The target is a fungal SCP2 domain-containing protein.

Target sequence: MSDLKVDGFKASEIIAQLRVAFDGFTDAQRQSQIKKTNGVFELRITNGNKQEAVWTIDMKEKGAVYKGPAQSKPGVVLVMSDDTFVNLSEGKLDGQKAFMTGKLKTKGNAMLAVKLTPLLEIAKAKAKL

Starting minibinder sequence: MSVLKALLLFEIFLKAFVTALYKRGLKGAKSKKTKRELRRTYRKFKRAQKKLEREFDEAVAAE

A model of the two together, with the target as the first chain:
């Protein structure tokens, strides 16, 4: 069982299942996607109780999702509240509006996020099996 | 929450995020070459994202 779930963070349920999907990659798939993605994505999320939780998608060295700040220099850092993450994921909040109102902030090369879509295609195929 | 549902939600998050970055990047781009590269990258992303979102919707509904 993944230990990525964090009480008080609705986003952690989504991220925990993302880790389950990525853990299902074969070694060959993992190494191939590390080479293609070559990026580290850090998510910093705050909840309504002023608590912060951090998760990292490391597709540069480890090919894994883990709790905590990036262990190597992140290519992009995303900062938002738990509610903002969930609302964006449910289609209830427009991303441009989230940027304009300061609800969604980024540091680094945010266009690296484009490279996560092929990873989700592979993860979806593995989850179907 | 199922793995497939979580993947769908994360994909929707990525769509919102990348679309917003694209619009901000176009507004700030200073060269025709940079704008053309942004449009090409975004168009490729959108095609892949539309296919993936449809497939996730179908898979989640079958659960």
């Amino acid at each position: 069982m993944s230990d990525l779930k964090v009480d008080g963070f609705k986003a952690s349920e989504i991220i925990a299942q993302l880790r389950v999907a990525f853990d299902g990659f074969t070694d060959a798939q993992r190494q191939s996607q590390i080479k293609k993605t070559n990026g580290v994505f850090e998510l910093r999320i705050t909840n309504g109780n002023k608590q912060e939780a951090v998760w990292t998608i490391d597709m540069k060295e480890k090919g894994a999702v883990y709790k905590g700040p990036a262990q190597s220099k992140p290519g992009v850092v995303l900062v938002m509240s738990d509610d903002t993450f969930v609302n964006l994921s449910e289609g209830k909040l427009d991303g441009q509006k989230a940027f304009m109102t300061g609800k969604l902030k980024t540091k680094g090369n945010a266009m690296l996020a484009v490279k996560l879509t092929p990873l989700l295609e592979i993860a979806k195929a593995k989850a179907k099996l | 929450m199922s793995v497939l549902k979580a993947l769908l939600l994360f994909e929707i998050f990525l769509k919102a995020f990348v679309t917003a970055l694209y619009k901000r990047g176009l507004k700030g781009a200073k060269s025709k070459k940079t704008k053309r590269e942004l449009r090409r990258t975004y168009r490729k992303f959108k095609r892949a994202q539309k296919k993936l979102e449809r497939e996730f919707d179908e898979a989640v509904a079958a659960e």

All structures and binding outcomes here are computed predictions, with nothing measured in the laboratory.

The first variant carries Q49D, in the binder's second helix, and is predicted to improve binding greatly over the starting design. The mutation shortens the side chain and adds a negative charge, yet glutamine and aspartate both only graze target T117, so the contacts do not explain the gain. This variant becomes the template, the design that is mutated and used for comparison until a better one replaces it.

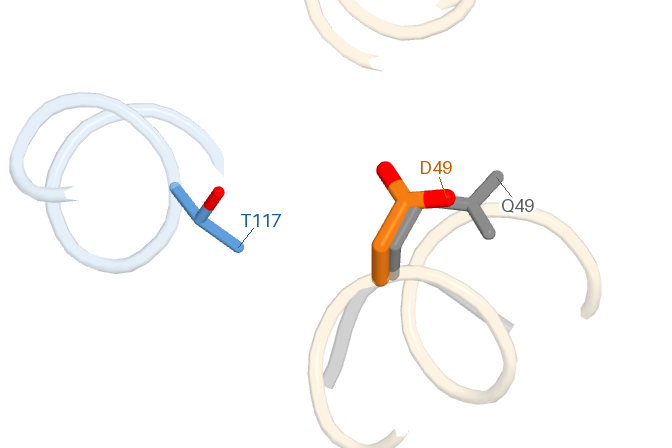
Binder mutation Q49D beside target T117, with the old side chain in gray, the new one in orange and the target in blue. The close-ups each come from a single predicted structure, whose polar contacts are dashed; only those that persist from model to model count as bonds in the text.

L9R, in the first helix, leaves predicted affinity about the same. Arginine keeps the leucine's contacts with target I14 and S89 and adds a salt bridge to E90. Its long carbon stem can stand in for leucine, while the charge pair may earn little because both partners must give up contact with water. The template keeps L9.

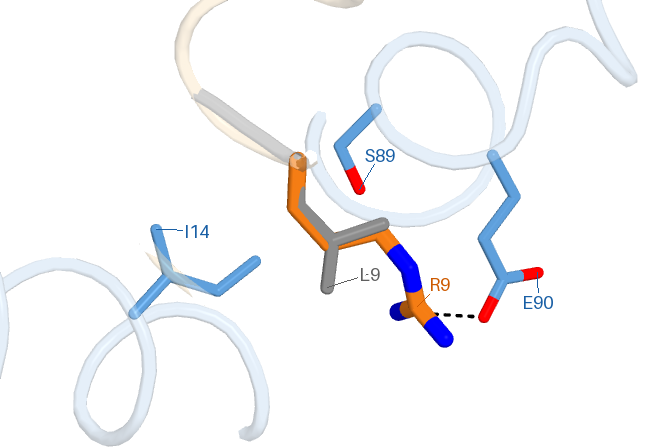
Binder mutation L9R with target I14, S89 and E90.

Combining L9F and E11I makes predicted affinity much lower. In the template, binder L9 lies against target I14 and S89, and binder E11 against target L120. The variant cannot be placed reliably on the target, so there are no new contacts to read and neither mutation can be singled out.

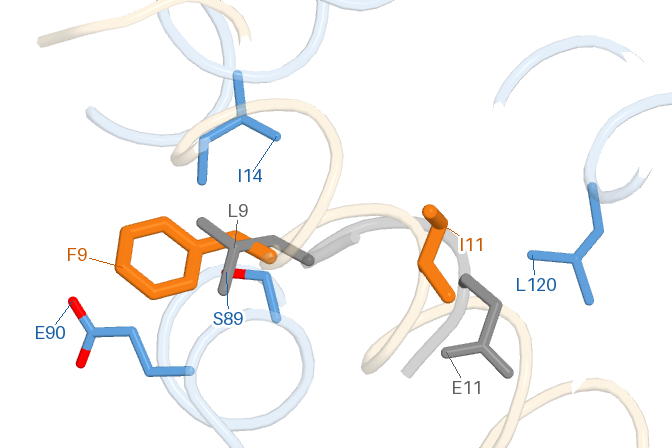
Binder mutations L9F and E11I with target I14, S89, E90 and L120.

L4G is predicted to impair binding severely. The leucine, near the start of the first helix, rests on target K124 and A127, whereas glycine makes no lasting contact. Binder M1 also loses its backbone hydrogen bond to target Q17, although binder E11 gains a salt bridge to K124. Lost packing is a likely cause, and glycine's flexibility may also fray the helix.

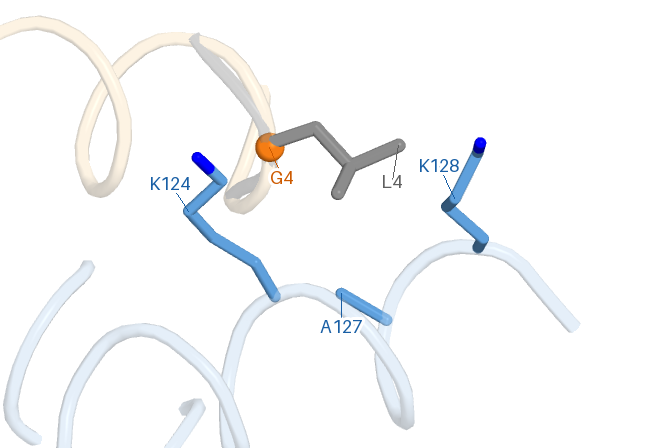
Binder mutation L4G with target K124, A127 and K128.

With L9R and F13L together, predicted affinity is far lower. Binder F13 sits in a largely hydrophobic pocket formed by target L78, M80, F85, L88 and S89. Leucine still meets the helical side of this pocket but no longer reaches the strand residues L78 and M80. Since L9R alone is neutral on this template and makes the same contacts here, the loss points to F13L, probably because it underfills the pocket.

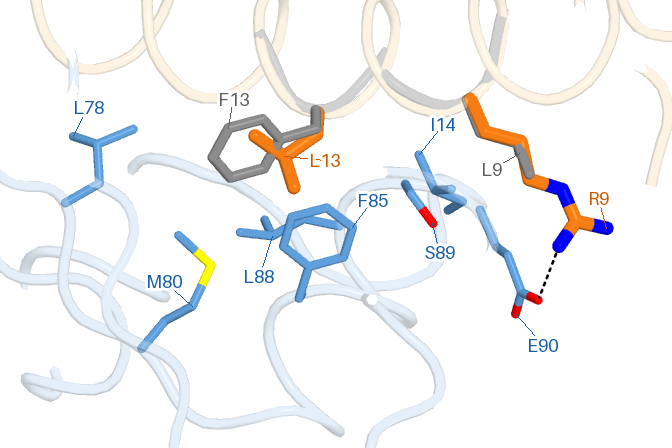
Binder mutations F13L and L9R with target I14, L78, M80, F85, L88, S89 and E90.

The A6F variant has much lower predicted affinity. The binder's alanine fits against I14 and Q17 on a target helix, and no trustworthy bound arrangement emerges with phenylalanine. A plausible reading is that the two helices approach too closely here to admit a ring.

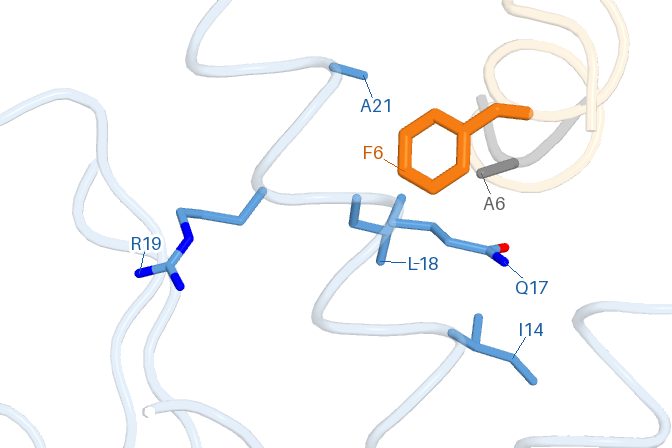
Binder mutation A6F with target I14, Q17, L18, R19 and A21.

F45I, in the second helix, is predicted to impair binding greatly. The phenylalanine leans on target V114, while the shorter, branched isoleucine finds no stable partner. Binder L52 also loses target L120 and E121, and binder E11 ends up near the like charge of E121. The ring may therefore help set how both helices lie on the target.

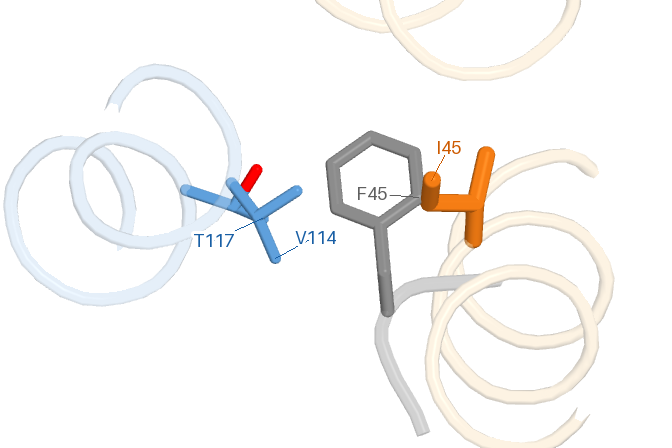
Binder mutation F45I with target V114 and T117.

Pairing F45Y with E55K gives far lower predicted affinity. Locally, both look reasonable: tyrosine keeps target V114 and adds T117, and lysine trades a salt bridge with target K124 for one with E121. Elsewhere, however, binder E11 and F56 lose target L120, and binder F17 loses target A110. The two mutations cannot be separated, but they show that attractive local contacts can accompany a poorer prediction overall.

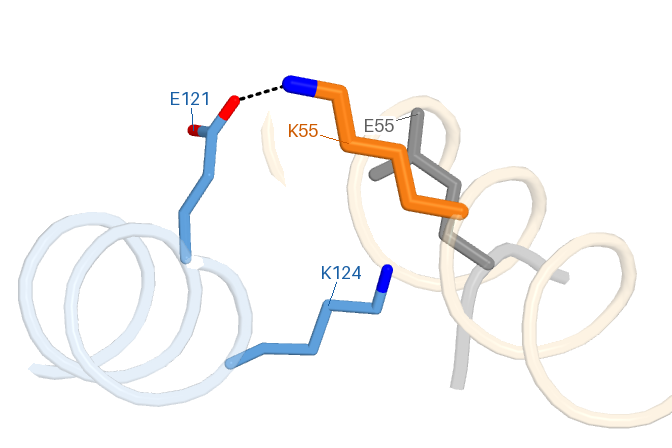
Binder mutation E55K with target E121 and K124.

F56L is predicted to improve binding. The phenylalanine touches target L120 and K124, and leucine keeps only K124. Meanwhile, binder L7 exchanges a contact with target A21 for one with K124. The smaller hydrophobic side chain may let the helices settle more comfortably, though the contacts offer no clear reason. F56L joins Q49D in the template.

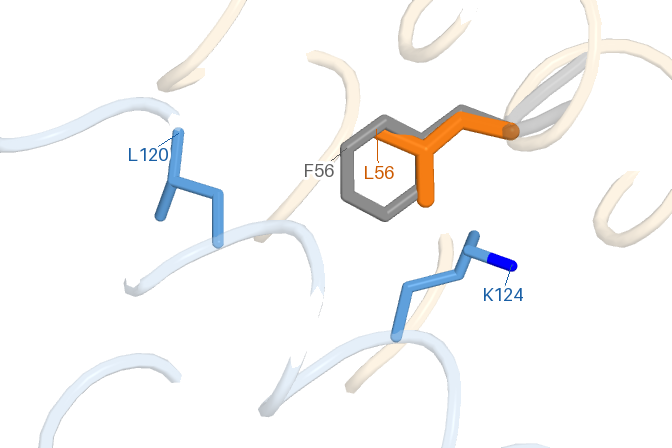
Binder mutation F56L with target L120 and K124.

Predicted affinity is essentially unchanged by R24M. Both side chains lie against target F99, which suggests that this contact needs a long, flexible chain more than a positive charge. The template retains R24.

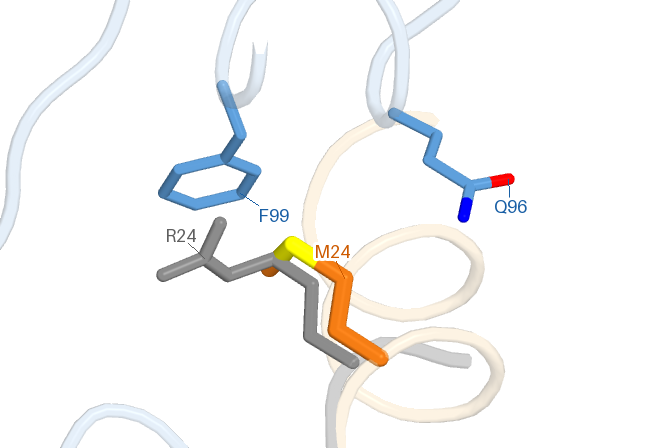
Binder mutation R24M with target Q96 and F99.

Together, L4A and A16G are predicted to impair binding strongly. Binder L4 spans target K124, A127 and K128 in this template, and alanine holds none of them. Binder A16 only brushes target L88 and G95, and glycine brushes G95 alone. The loss at position 4 echoes L4G, but a glycine in mid-helix could carry its own cost.

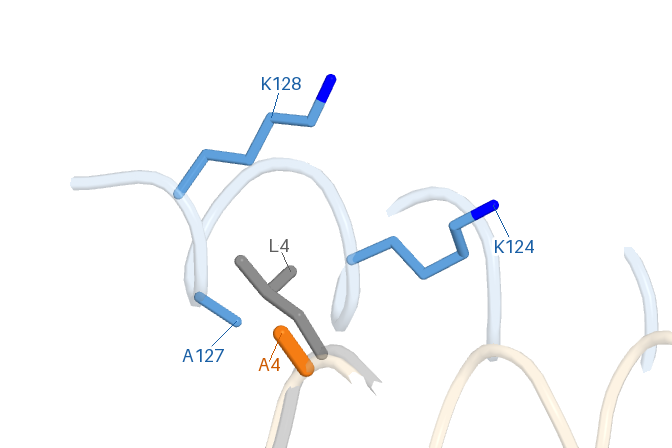
Binder mutation L4A with target K124, A127 and K128.

For F45W, predicted affinity is much lower. Tryptophan contacts target T117 in place of V114, while binder V18 loses target A113 and binder L21 loses target F99. The larger ring may nudge the first helix out of position. Both isoleucine and tryptophan give up V114, so the site appears to need phenylalanine's particular shape as well as its hydrophobicity.

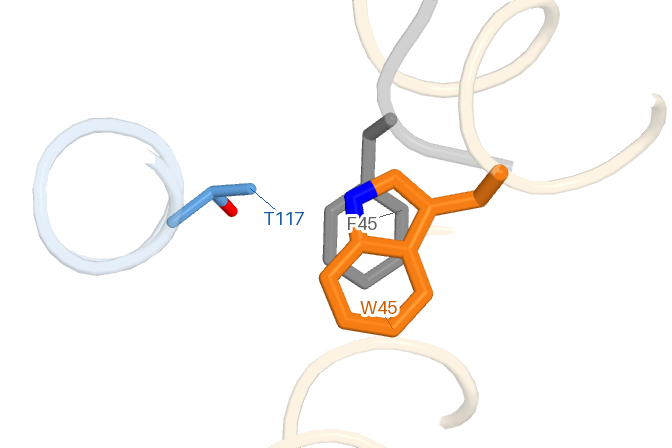
Binder mutation F45W with target T117, the old binder laid onto the new pose.

A variant with A20G and L21A has higher predicted affinity. Binder A20 presses on target G95, Q96 and F99, which glycine only skims. Binder L21 reaches target F99, A110 and M111, of which alanine keeps F99. In return, binder A16 now settles on target L88 and binder Y22 on target M111. Less bulk may let this part of the helix seat more closely, although neither mutation can be credited alone. Both enter the template.

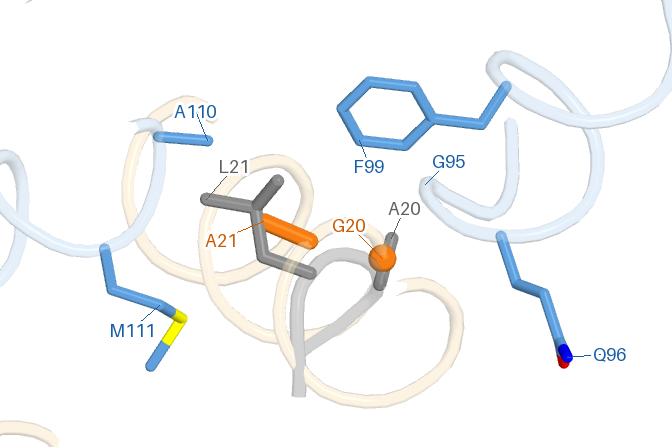
Binder mutations L21A and A20G with target G95, Q96, F99, A110 and M111.

F13L combined with A59K is predicted to impair binding severely. In the template, binder F13 fills the pocket around target L78, M80 and F85, and binder A59 touches target K128. The variant has no dependable bound structure. F13L is suspect from its earlier appearance, but a lysine placed near K128 could also add charge repulsion.

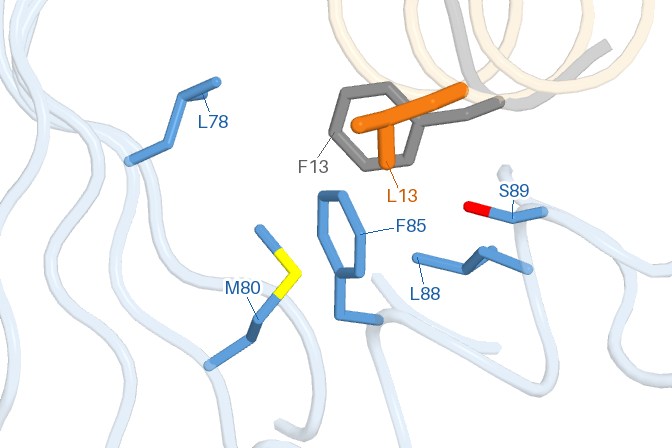
Binder mutation F13L with target L78, M80, F85, L88 and S89.

L56G makes predicted affinity far lower. Glycine gives up the leucine's contact with target K124, and packing shifts elsewhere, with binder V3 losing target A127 and binder F10 losing target L116. The benefit of F56L thus does not extend to removing the side chain. Leucine probably offers a useful middle size, and it supports a helix much better than glycine does.

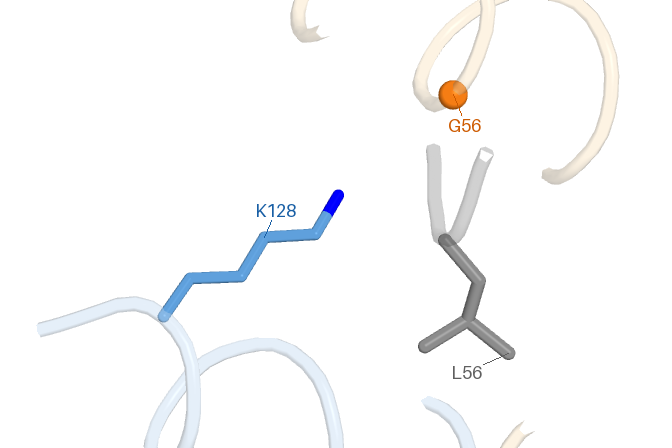
Binder mutation L56G with target K128, the old binder laid onto the new pose.

When L9R is paired with V18I, predicted affinity is much lower. Arginine again bridges to target E90, and isoleucine keeps the valine's contacts with target A113 and V114. Nearby, however, binder L14 loses A113 and binder F10 loses target L116. Crowding by isoleucine's extra carbon is plausible, but the neutral result for L9R comes from an earlier template, so V18I is not cleanly isolated.

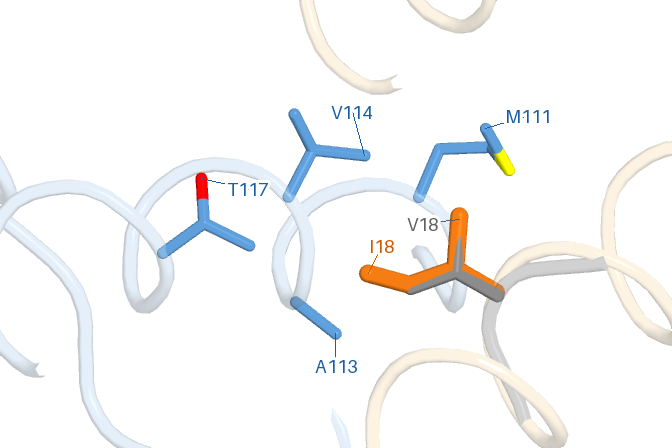
Binder mutation V18I with target M111, A113, V114 and T117.

K23Q makes little difference to predicted binding. Glutamine rests against target Q96 just as lysine does, so the charge seems dispensable beside this neutral, polar partner. K23 stays in the template.

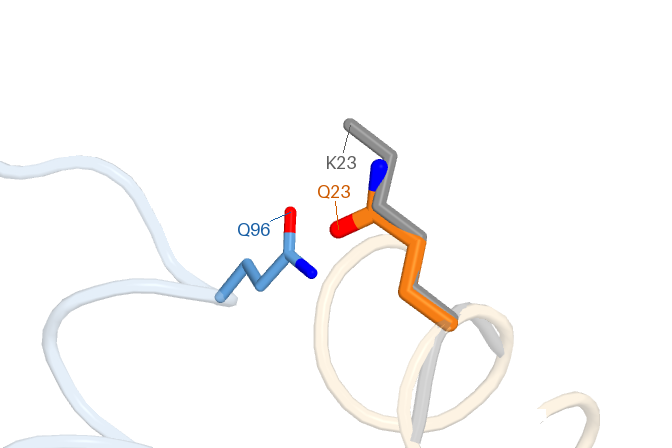
Binder mutation K23Q with target Q96.

F13H is predicted to impair binding greatly. The phenylalanine is surrounded by target L78, M80, F85, L88 and S89, and with histidine the binder's position becomes too uncertain to assign contacts. Histidine is aromatic but smaller and polar, and burying its nitrogens without hydrogen-bond partners is costly. Read alongside F13L, this suggests that the pocket needs both reach and a nonpolar surface.

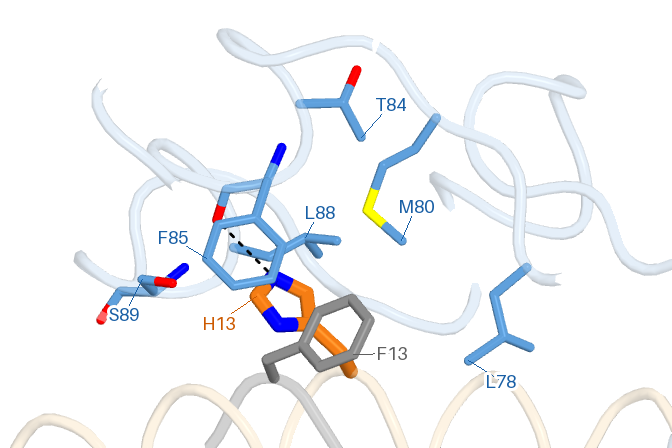
Binder mutation F13H with target L78, M80, T84, F85, L88 and S89.

With L7W and L56E, predicted affinity is far lower. In the template, binder L7 sits against target A123 and K124, and binder L56 also meets K124. No reliable complex is predicted for the variant. Tryptophan may be too bulky, or glutamate may be a poor substitute for leucine along the lysine's carbon chain, and the two effects cannot be told apart.

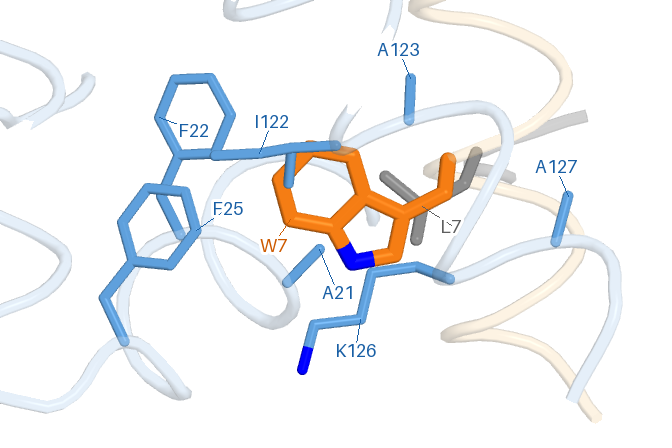
Binder mutation L7W with target A21, F22, F25, I122, A123, K126 and A127.

The best design of the series is the template carrying Q49D, F56L, A20G and L21A. Its predicted affinity is much higher than that of the starting design, and its interface is modelled with confidence.

Final minibinder sequence: MSVLKALLLFEIFLKAFVTGAYKRGLKGAKSKKTKRELRRTYRKFKRADKKLERELDEAVAAE

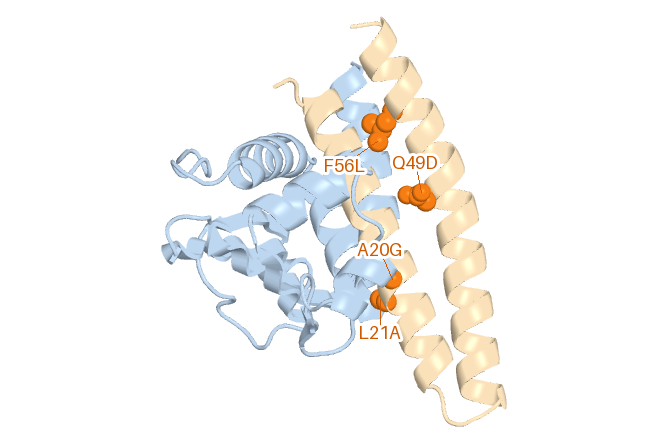
The whole final complex, with the target in pale blue, the binder in pale orange and the side chains that differ from the start as orange spheres.

For this target, the predictions favor a binder whose first helix presents a closely fitted hydrophobic face. The clearest requirement is phenylalanine at binder position 13, reaching target L78 and M80. On either side, binder F10 covers target I14, L18, L116 and L120, and binder F17 covers a patch that includes target L78, F99 and L104. Neither is varied, so their importance is inferred from contacts alone.

Around these rings, size appears to matter as much as chemistry. The predictions favor binder leucines at 4 and 56 against the target helix bearing K124, a small alanine at 6, and phenylalanine at 45 against target V114. They also favor the small pair G20 and A21 in the binder near target F99, and aspartate at 49 for reasons the contacts do not reveal. Keeping binder L7 and V18 is prudent, though that evidence comes from double mutations.

Binder positions 9, 23 and 24 each tolerate a change of charge when the replacement preserves the packing. The changes to avoid are a smaller or polar residue at 13, a bulky ring at 6, isoleucine or tryptophan at 45, and glycine at 4 or 56. An added salt bridge is not enough to justify a mutation here, since no variant that gains one is predicted to bind better.